# Minibinder changes against a Bartonella baseplate protein

The target is a baseplate J/gp47 family protein from Bartonella saheliensis, possibly a single domain of it.

Target sequence: RERIRLHTRSGKGSGTEPYYKFIALSADNRVKDAIIYRKGKNPTIHVAIFGNNEEETASQDLLDKVSQALHDKNVIMTNDTILVHAAVAKVVDLTADVWLLPETALTVLTQMEANLRTAWKQEQALGRELSLSWWISKLMIPGVQKVIAVEPTTDNAVCDEEVLSIGKVTLNFKGRAR

Starting binder: GLKLLGLNAEEATADEIIKEADELIKDSDDAEELATEARKLQIVIDSRFKDDPTAASAMRQLVEELREAAEKRQ

Predicted complex (target, then binder):
């Protein structure tokens, strides 16, 4: 895919990228995932870190520990320049119009958002797309008659070094129907 | 403290407010009570729920339903 081609691969040396990834994952148990990449022809090796249990950016303490592990003289290859940073945040706001069944309590609107956020927390990962059909499906809980996406109406690419977070969710009550 | 729908207006959650408004609309015969709670709810939306548009959308619908109920029971 285009995303793979944009992440100019690491050098062709045996084991360099997988080895650095192994070191990053092993540096601290707070590291949930890591990706090693380059930007174009720039020789700098980027290491993006996704931390466990939170949407928050990996802490500077965690990044420092990973960086220290990668810069160990027995780990870093001669002439490699390694830059460790948090996974790149991609924040997506969601807006949808909602119709409820006639008997359904309006508290269902807040339950819809909570269900979506809980489900995405479980799926969130480096490079993972938040697809339109998927997030609509998480809003279709009992009592919901119809949901129409207002924004976004397309799937957006998520780069391998990015972690998508759901930002503001706006669920507009539009009426009741069967 | 200040009461909204019998709840503490500063501490009640969105779900509690929505639930109590639904119950008042169904159960109250008191037009003045319904109109008063609609006004209070609008104030709380504007003060506490600016940054929670989903909750605000539900509550605005409830403000309208409280007002309609008050008009029917006058």
């Amino acid at each position: 895919r285009e995303r793979i081609r944009l992440h100019t691969r690491s050098g062709k040396g045996s084991g360099t990228e997988p080895y650095y990834k192994f070191i990053a994952l092993s540096a601290d148990n707070r590291v949930k995932d890591a990706i090693i990449y380059r930007k174009g022809k720039n020789p700098t090796i980027h290491v993006a870190i996704f931390g466990n249990n939170e949407e928050e950016t990996a802490s500077q303490d965690l990044l420092d520990k990973v960086s220290q592990a990668l810069h160990d003289k027995n780990v870093i290859m001669t002439n490699d320049t390694i830059l460790v940073h948090a996974a790149v945040a991609k924040v997506v706001d969601l807006t949808a119009d909602v119709w409820l069944l006639p008997e359904t309590a309006l508290t269902v609107l807040t339950q819809m958002e909570a269900n979506l956020r809980t489900a995405w927390k479980q799926e969130q990962a480096l490079g993972r797309e938040l697809s339109l059909s998927w997030w609509i499906s998480k809003l279709m809980i009992p009592g919901v008659q119809k949901v129409i996406a207002v924004e976004p109406t397309t799937d957006n690419a998520v780069c391998d070094e990015e972690v998508l977070s759901i930002g503001k969710v706006t669920l507009n009550f539009k009426g009741r129907a069967r | 403290g200040l009461k909204l729908l019998g709840l503490n207006a500063e501490e009640a959650t969105a779900d509690e407010i929505i639930k109590e408004a639904d119950e008042l609309i169904k159960d109250s015969d008191d037009a003045e009570e319904l109109a008063t709670e609609a006004r209070k709810l609008q104030i709380v939306i504007d003060s506490r729920f600016k940054d929670d548009p989903t909750a605000a959308s539900a509550m605005r619908q409830l403000v309208e339903e409280l007002r309609e109920a008050a008009e029917k029971r006058q």

Every structure and binding outcome here is a computational prediction, not a measurement.

## 1. K19H+D52N+L62F

Binder K19 grazes target T107, loop residue D52 lies near the like-charged E113, and L62 rests on L106. Computed against the starting parent sequence, the outcome is strongly negative for binding. No reliable pose emerges. Phenylalanine may crowd L106, outweighing any relief of charge repulsion.

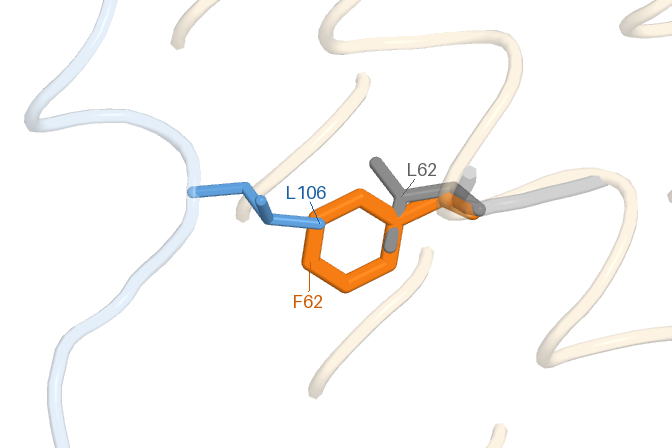
L62F overlaid near target L106, with the old side chain gray, the new one orange and target residues blue. The close-ups each come from a single predicted structure, whose polar contacts are dashed; the text goes by what most predictions agree on, which may be fewer bonds.

## 2. T54I+A58S+L62F

In binder helix 3, T54 touches target L109 and L171 and hydrogen-bonds to E113 and the V169 and L171 backbone. A58 brushes L106 and L109, while L62 meets L106. The modelled complex binds far less tightly than the parent's. Its placement is uncertain. Isoleucine lacks threonine's hydrogen-bonding hydroxyl, though the recurring L62F is also a suspect.

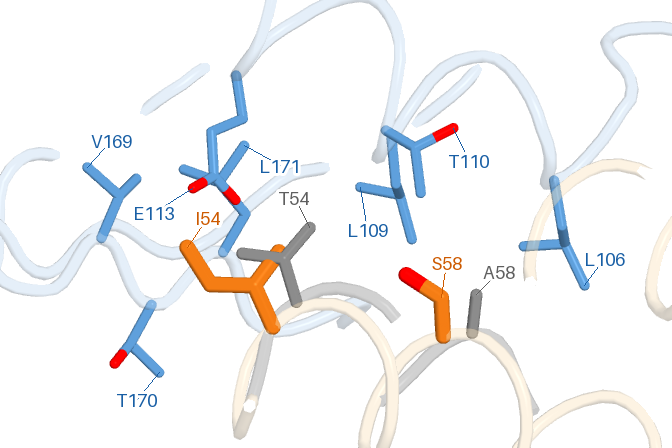
T54I and A58S overlaid near target L106, L109, E113 and L171.

## 3. A14I+I18D+D22Q

In binder helix 1, A14 has no stable contact, I18 lies against target L106 and T107, and D22 skims A105 and L106. As a result of these changes, much predicted affinity is gained, and this candidate becomes the parent sequence.

The pose shifts. I14 and D18 both press on L106, D18 forms a salt bridge with R176, and Q22 makes no steady contact. Binder D15 trades its hydrogen bond to T110 for bonds to T107 and the L106 and T107 backbone. Binder D52 leaves E113, and P53 leaves K168. Hydrophobic cover and charge pairing plausibly both contribute.

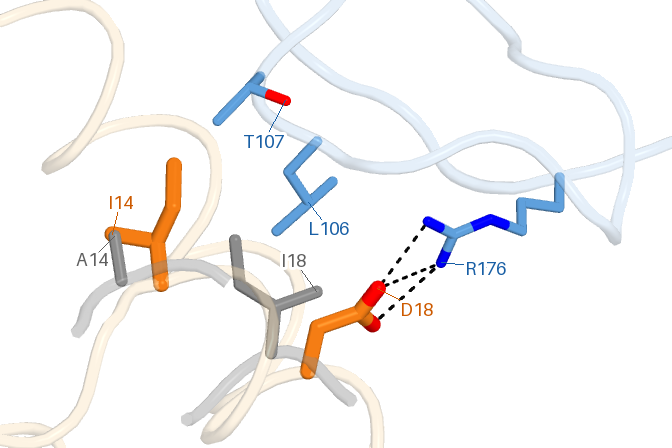
I18D and A14I overlaid near target L106, T107 and R176.

## 4. I14L+D15S+D18K

Binder I14 covers target L106, D15 bonds to L106 and T107, and D18 pairs with R176. In this model, the changes appear to leave the binder much worse at binding. It finds no dependable pose. Serine may fall short of aspartate's partners, and lysine would repel R176.

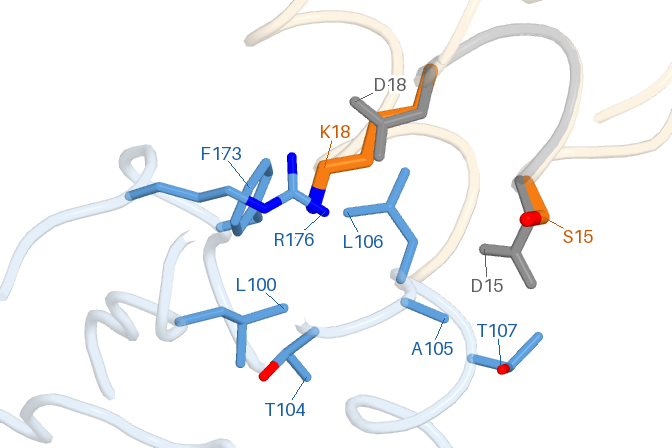
D15S and D18K overlaid near target L106, T107 and R176.

## 5. I14L+T54E+Q61H

Binder I14 contacts target L106 and T54 contacts L109. Q61 lies along F173, K174 and G175, hydrogen-bonding to the K174 backbone. Predicted affinity after the changes: sharply reduced. The model cannot place the binder confidently. Glutamate may suit the hydrophobic L109 surface poorly, and histidine may miss glutamine's bond.

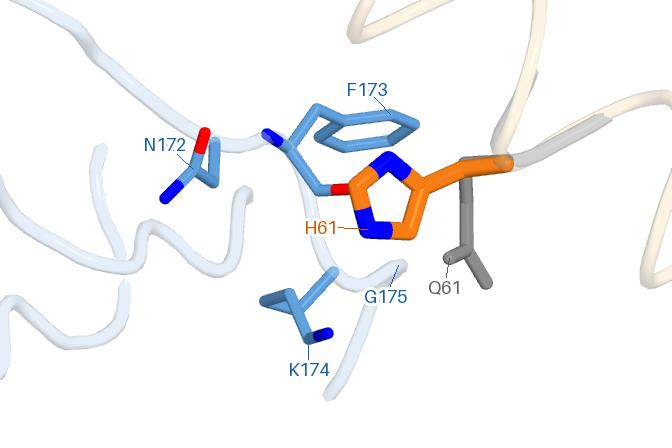
Q61H overlaid near target F173, K174 and G175.

## 6. V44I+K50E+V63K

Binder V44 (helix 2), K50 (a loop) and V63 (helix 3) have no steady target contact. Computed against the parent, the outcome is positive for binding, so all three changes carry forward. The new residues also stay off the target, leaving the gain unexplained by their contacts.

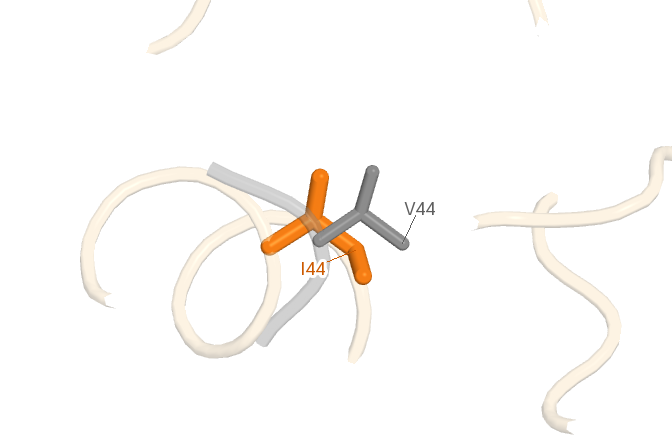
V44I, with no target residue close enough to draw.

## 7. I14L+A58G+Q61Y

Binder I14 and A58 touch target L106, and A58 also meets F173. Q61 spans F173 to G175 and bonds to the K174 backbone. The variant complex is predicted to bind less tightly than the parent's.

L14 now only grazes L106, and G58 only grazes F173. Y61 keeps the packing but loses the hydrogen bond. Looser hydrophobic contact and the missing bond probably share the cost.

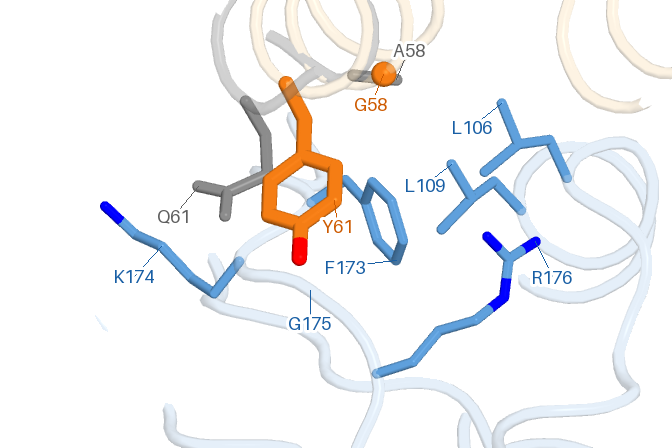
Q61Y and A58G near target L106, F173 and K174.

## 8. D15E+T54F+Q61Y

Binder D15 bonds to target L106 and T107, T54 nestles against L109 and L171 with a bond to the L171 backbone, and Q61 bonds to the K174 backbone. With these changes, much of the computed affinity is lost. The pose is unreliable. All three side chains grow, which may disrupt closely spaced hydrogen bonds.

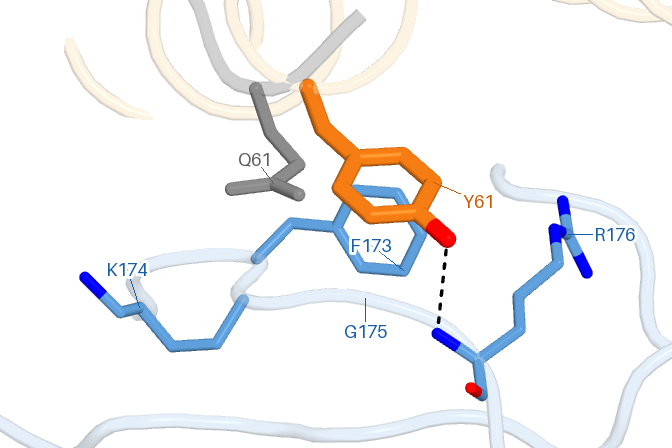
Q61Y near target F173, K174, G175 and R176.

## 9. I17V+E37G

Neither I17 in binder helix 1 nor E37 in helix 2 engages the target steadily. In this model, the pair appears to leave binding no better or worse, and the parent stays. V17 and G37 likewise make no lasting contact, consistent with the flat result.

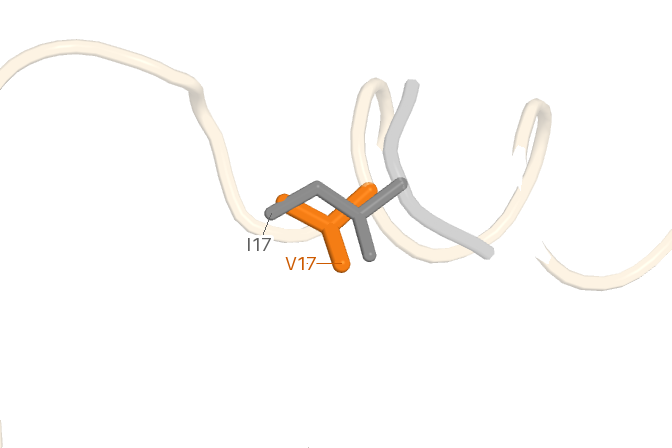
I17V, with no target residue close enough to draw.

## 10. I14L+D15E+P53E

Binder I14 sits on target L106, D15 hydrogen-bonds to L106 and T107, and P53 brushes T170. Expected affinity after the changes: greatly reduced.

L14 still covers L106 and E53 reaches K168, but E15 merely leans on T107, without aspartate's hydrogen bonds. Since glutamate keeps the charge, side-chain length probably matters at position 15.

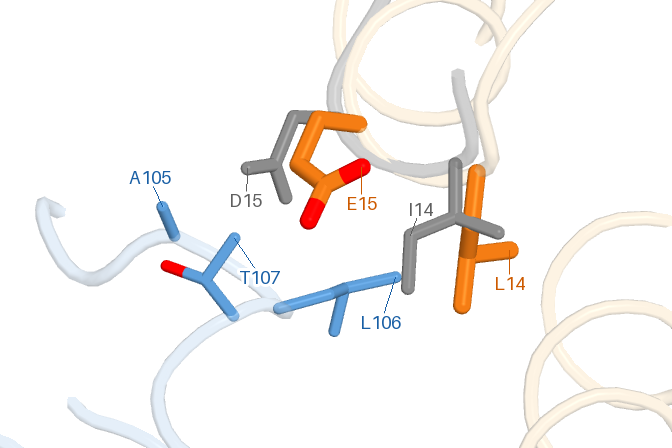
D15E and I14L near target A105, L106 and T107.

## 11. A9P+A35R+D46E

Binder A9, in a loop, and A35 and D46, in helix 2, form no steady target contacts. Computed against the parent, the outcome is negative for binding. The replacements form none either, so contacts do not explain the decline.

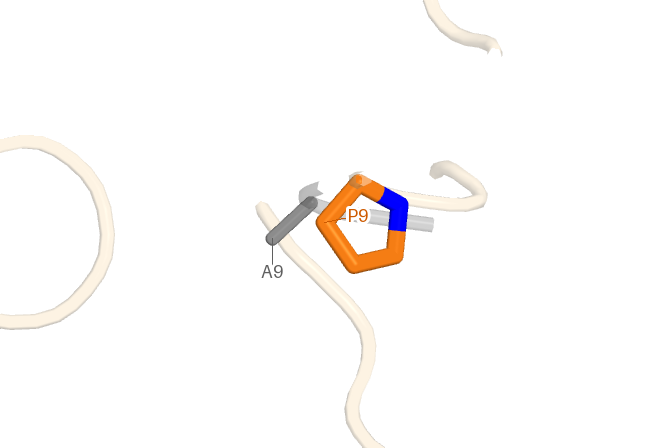
A9P, with no target residue close enough to draw.

## 12. D15M+D18P

Binder D15 supplies hydrogen bonds to target L106 and T107, while D18 touches L106 and pairs with R176. The variant complex is expected to bind far less tightly than the parent's. No convincing pose is found. Both carboxylates disappear, and proline may also distort helix 1.

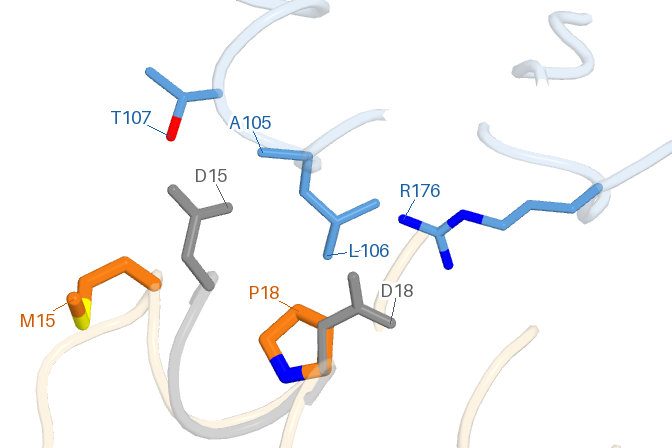
D15M and D18P overlaid near target L106, T107 and R176.

## 13. I14K+E65K

Binder I14 packs against target L106, and E65 in helix 3 just reaches G175. As a result of the pair, predicted affinity is lost by a wide margin. The binder adopts another pose, with neither lysine in steady contact. Losing the hydrophobic partner of L106 is a likely cause, though E65K may contribute.

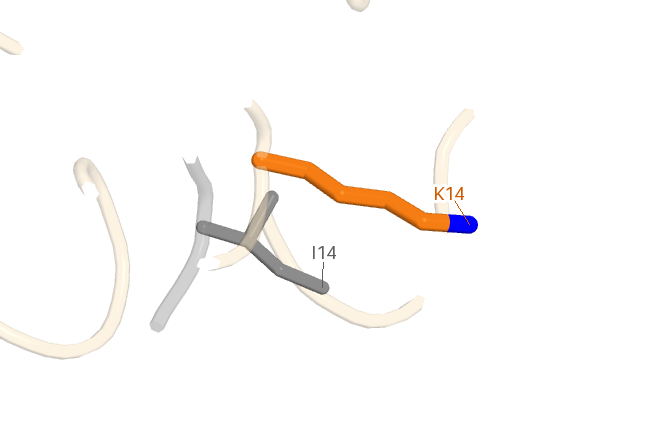
I14K overlaid, with no target residue close enough to draw.

## 14. D18Q+S57L+A58D

Binder D18 pairs with target R176, S57 hydrogen-bonds to the F173 backbone, and A58 fits against L106 and F173. In this model, the changes appear to make binding much worse. The pose cannot be trusted. The salt bridge and serine's bond become impossible, and D58 would put a charge against hydrophobic residues.

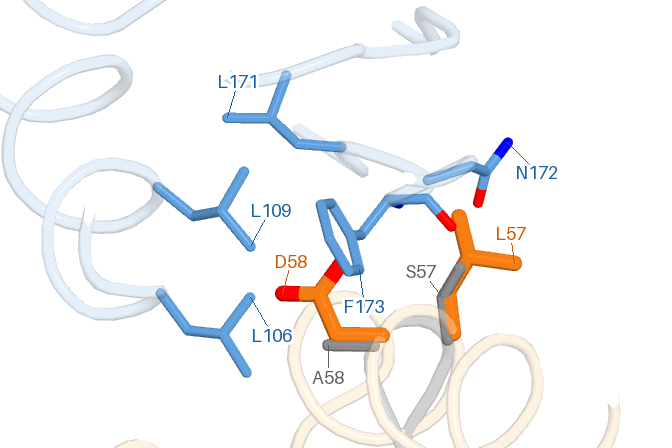
S57L and A58D overlaid near target L106, L109 and F173.

## 15. I14L+D18N+T54G

Binder I14 and D18 flank target L106, with D18 bridging to R176. T54 meets L109 and L171 and bonds to the L171 backbone. Modelled affinity after the changes: steeply reduced. No clear pose forms. Asparagine lacks the charge and glycine offers no side chain, so both helices probably lose their hold.

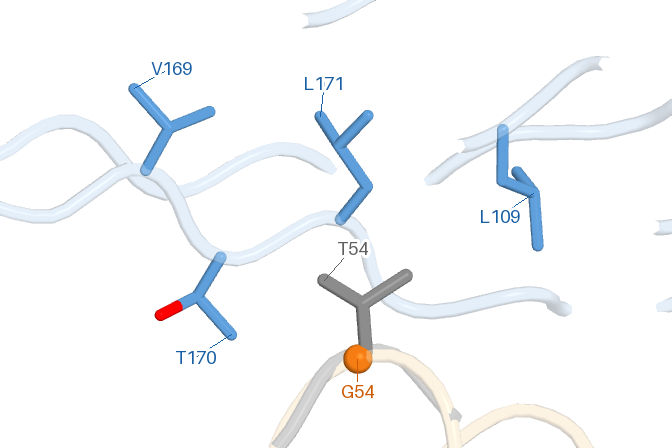
T54G overlaid near target L109, V169, T170 and L171.

## 16. Q22P+E65A

Binder Q22 lightly touches target R176, and E65 lightly touches G175. Computed against the parent, the outcome is strongly negative for binding. The pose differs, and neither new residue holds a contact. Such faint original contacts explain little; proline may instead disturb helix 1.

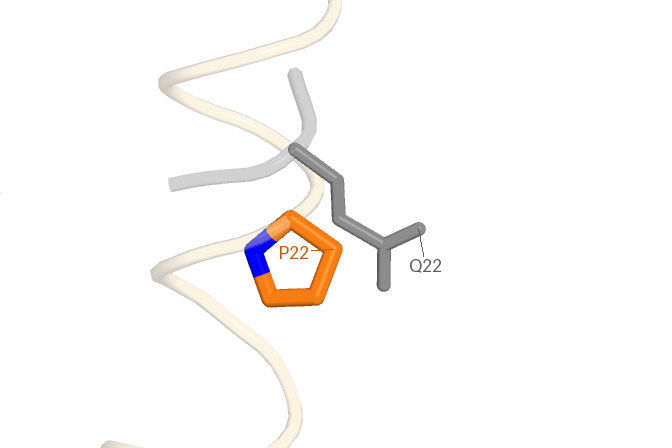
Q22P overlaid, with no target residue close enough to draw.

## 17. A55L+E71R

A55 and E71, both in binder helix 3, have no stable target contact. The variant complex is predicted to bind more tightly than the parent's, and both changes are kept. L55 brushes target T110, while R71 stays clear. The larger leucine may extend the interface, but so light a touch is an incomplete explanation.

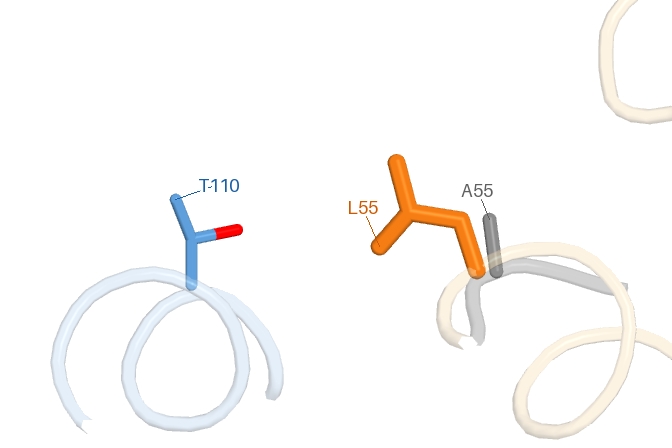
A55L near target T110.

## What the predictions favor

The best design is candidate 17, which carries A14I+I18D+D22Q+V44I+K50E+A55L+V63K+E71R. It has a confidently modelled interface and is predicted to bind far better than the start.

Final binder: GLKLLGLNAEEATIDEIDKEAQELIKDSDDAEELATEARKLQIIIDSRFEDDPTLASAMRQLKEELREAARKRQ

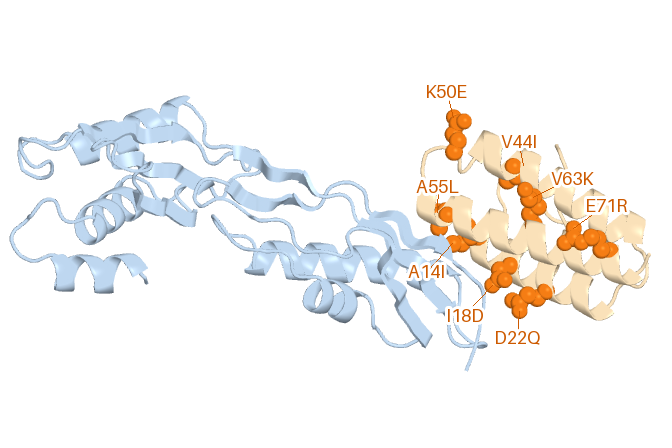
The whole final complex, with the target pale blue, the binder pale orange and side chains that differ from the start as orange spheres.

On binder helix 1, the predictions favor hydrophobic I14 against target L106, the short carboxylate of D15 bonding to T107 and the L106 and T107 backbone, and acidic D18 paired with R176.

On binder helix 3, they favor compact residues along the target's strand: P53 on T170, T54 against L109 and L171 with a bond to the L171 backbone, and A58 on F173. Polar Q61 lies against F173 and K174.

They disfavor charges at binder positions 14 and 58, a longer or uncharged residue at 15, loss of the acid at 18, replacing T54, rings at 61, and proline within helix 1. Every candidate combines several changes, so these preferences are inferences from groups and no single change is isolated.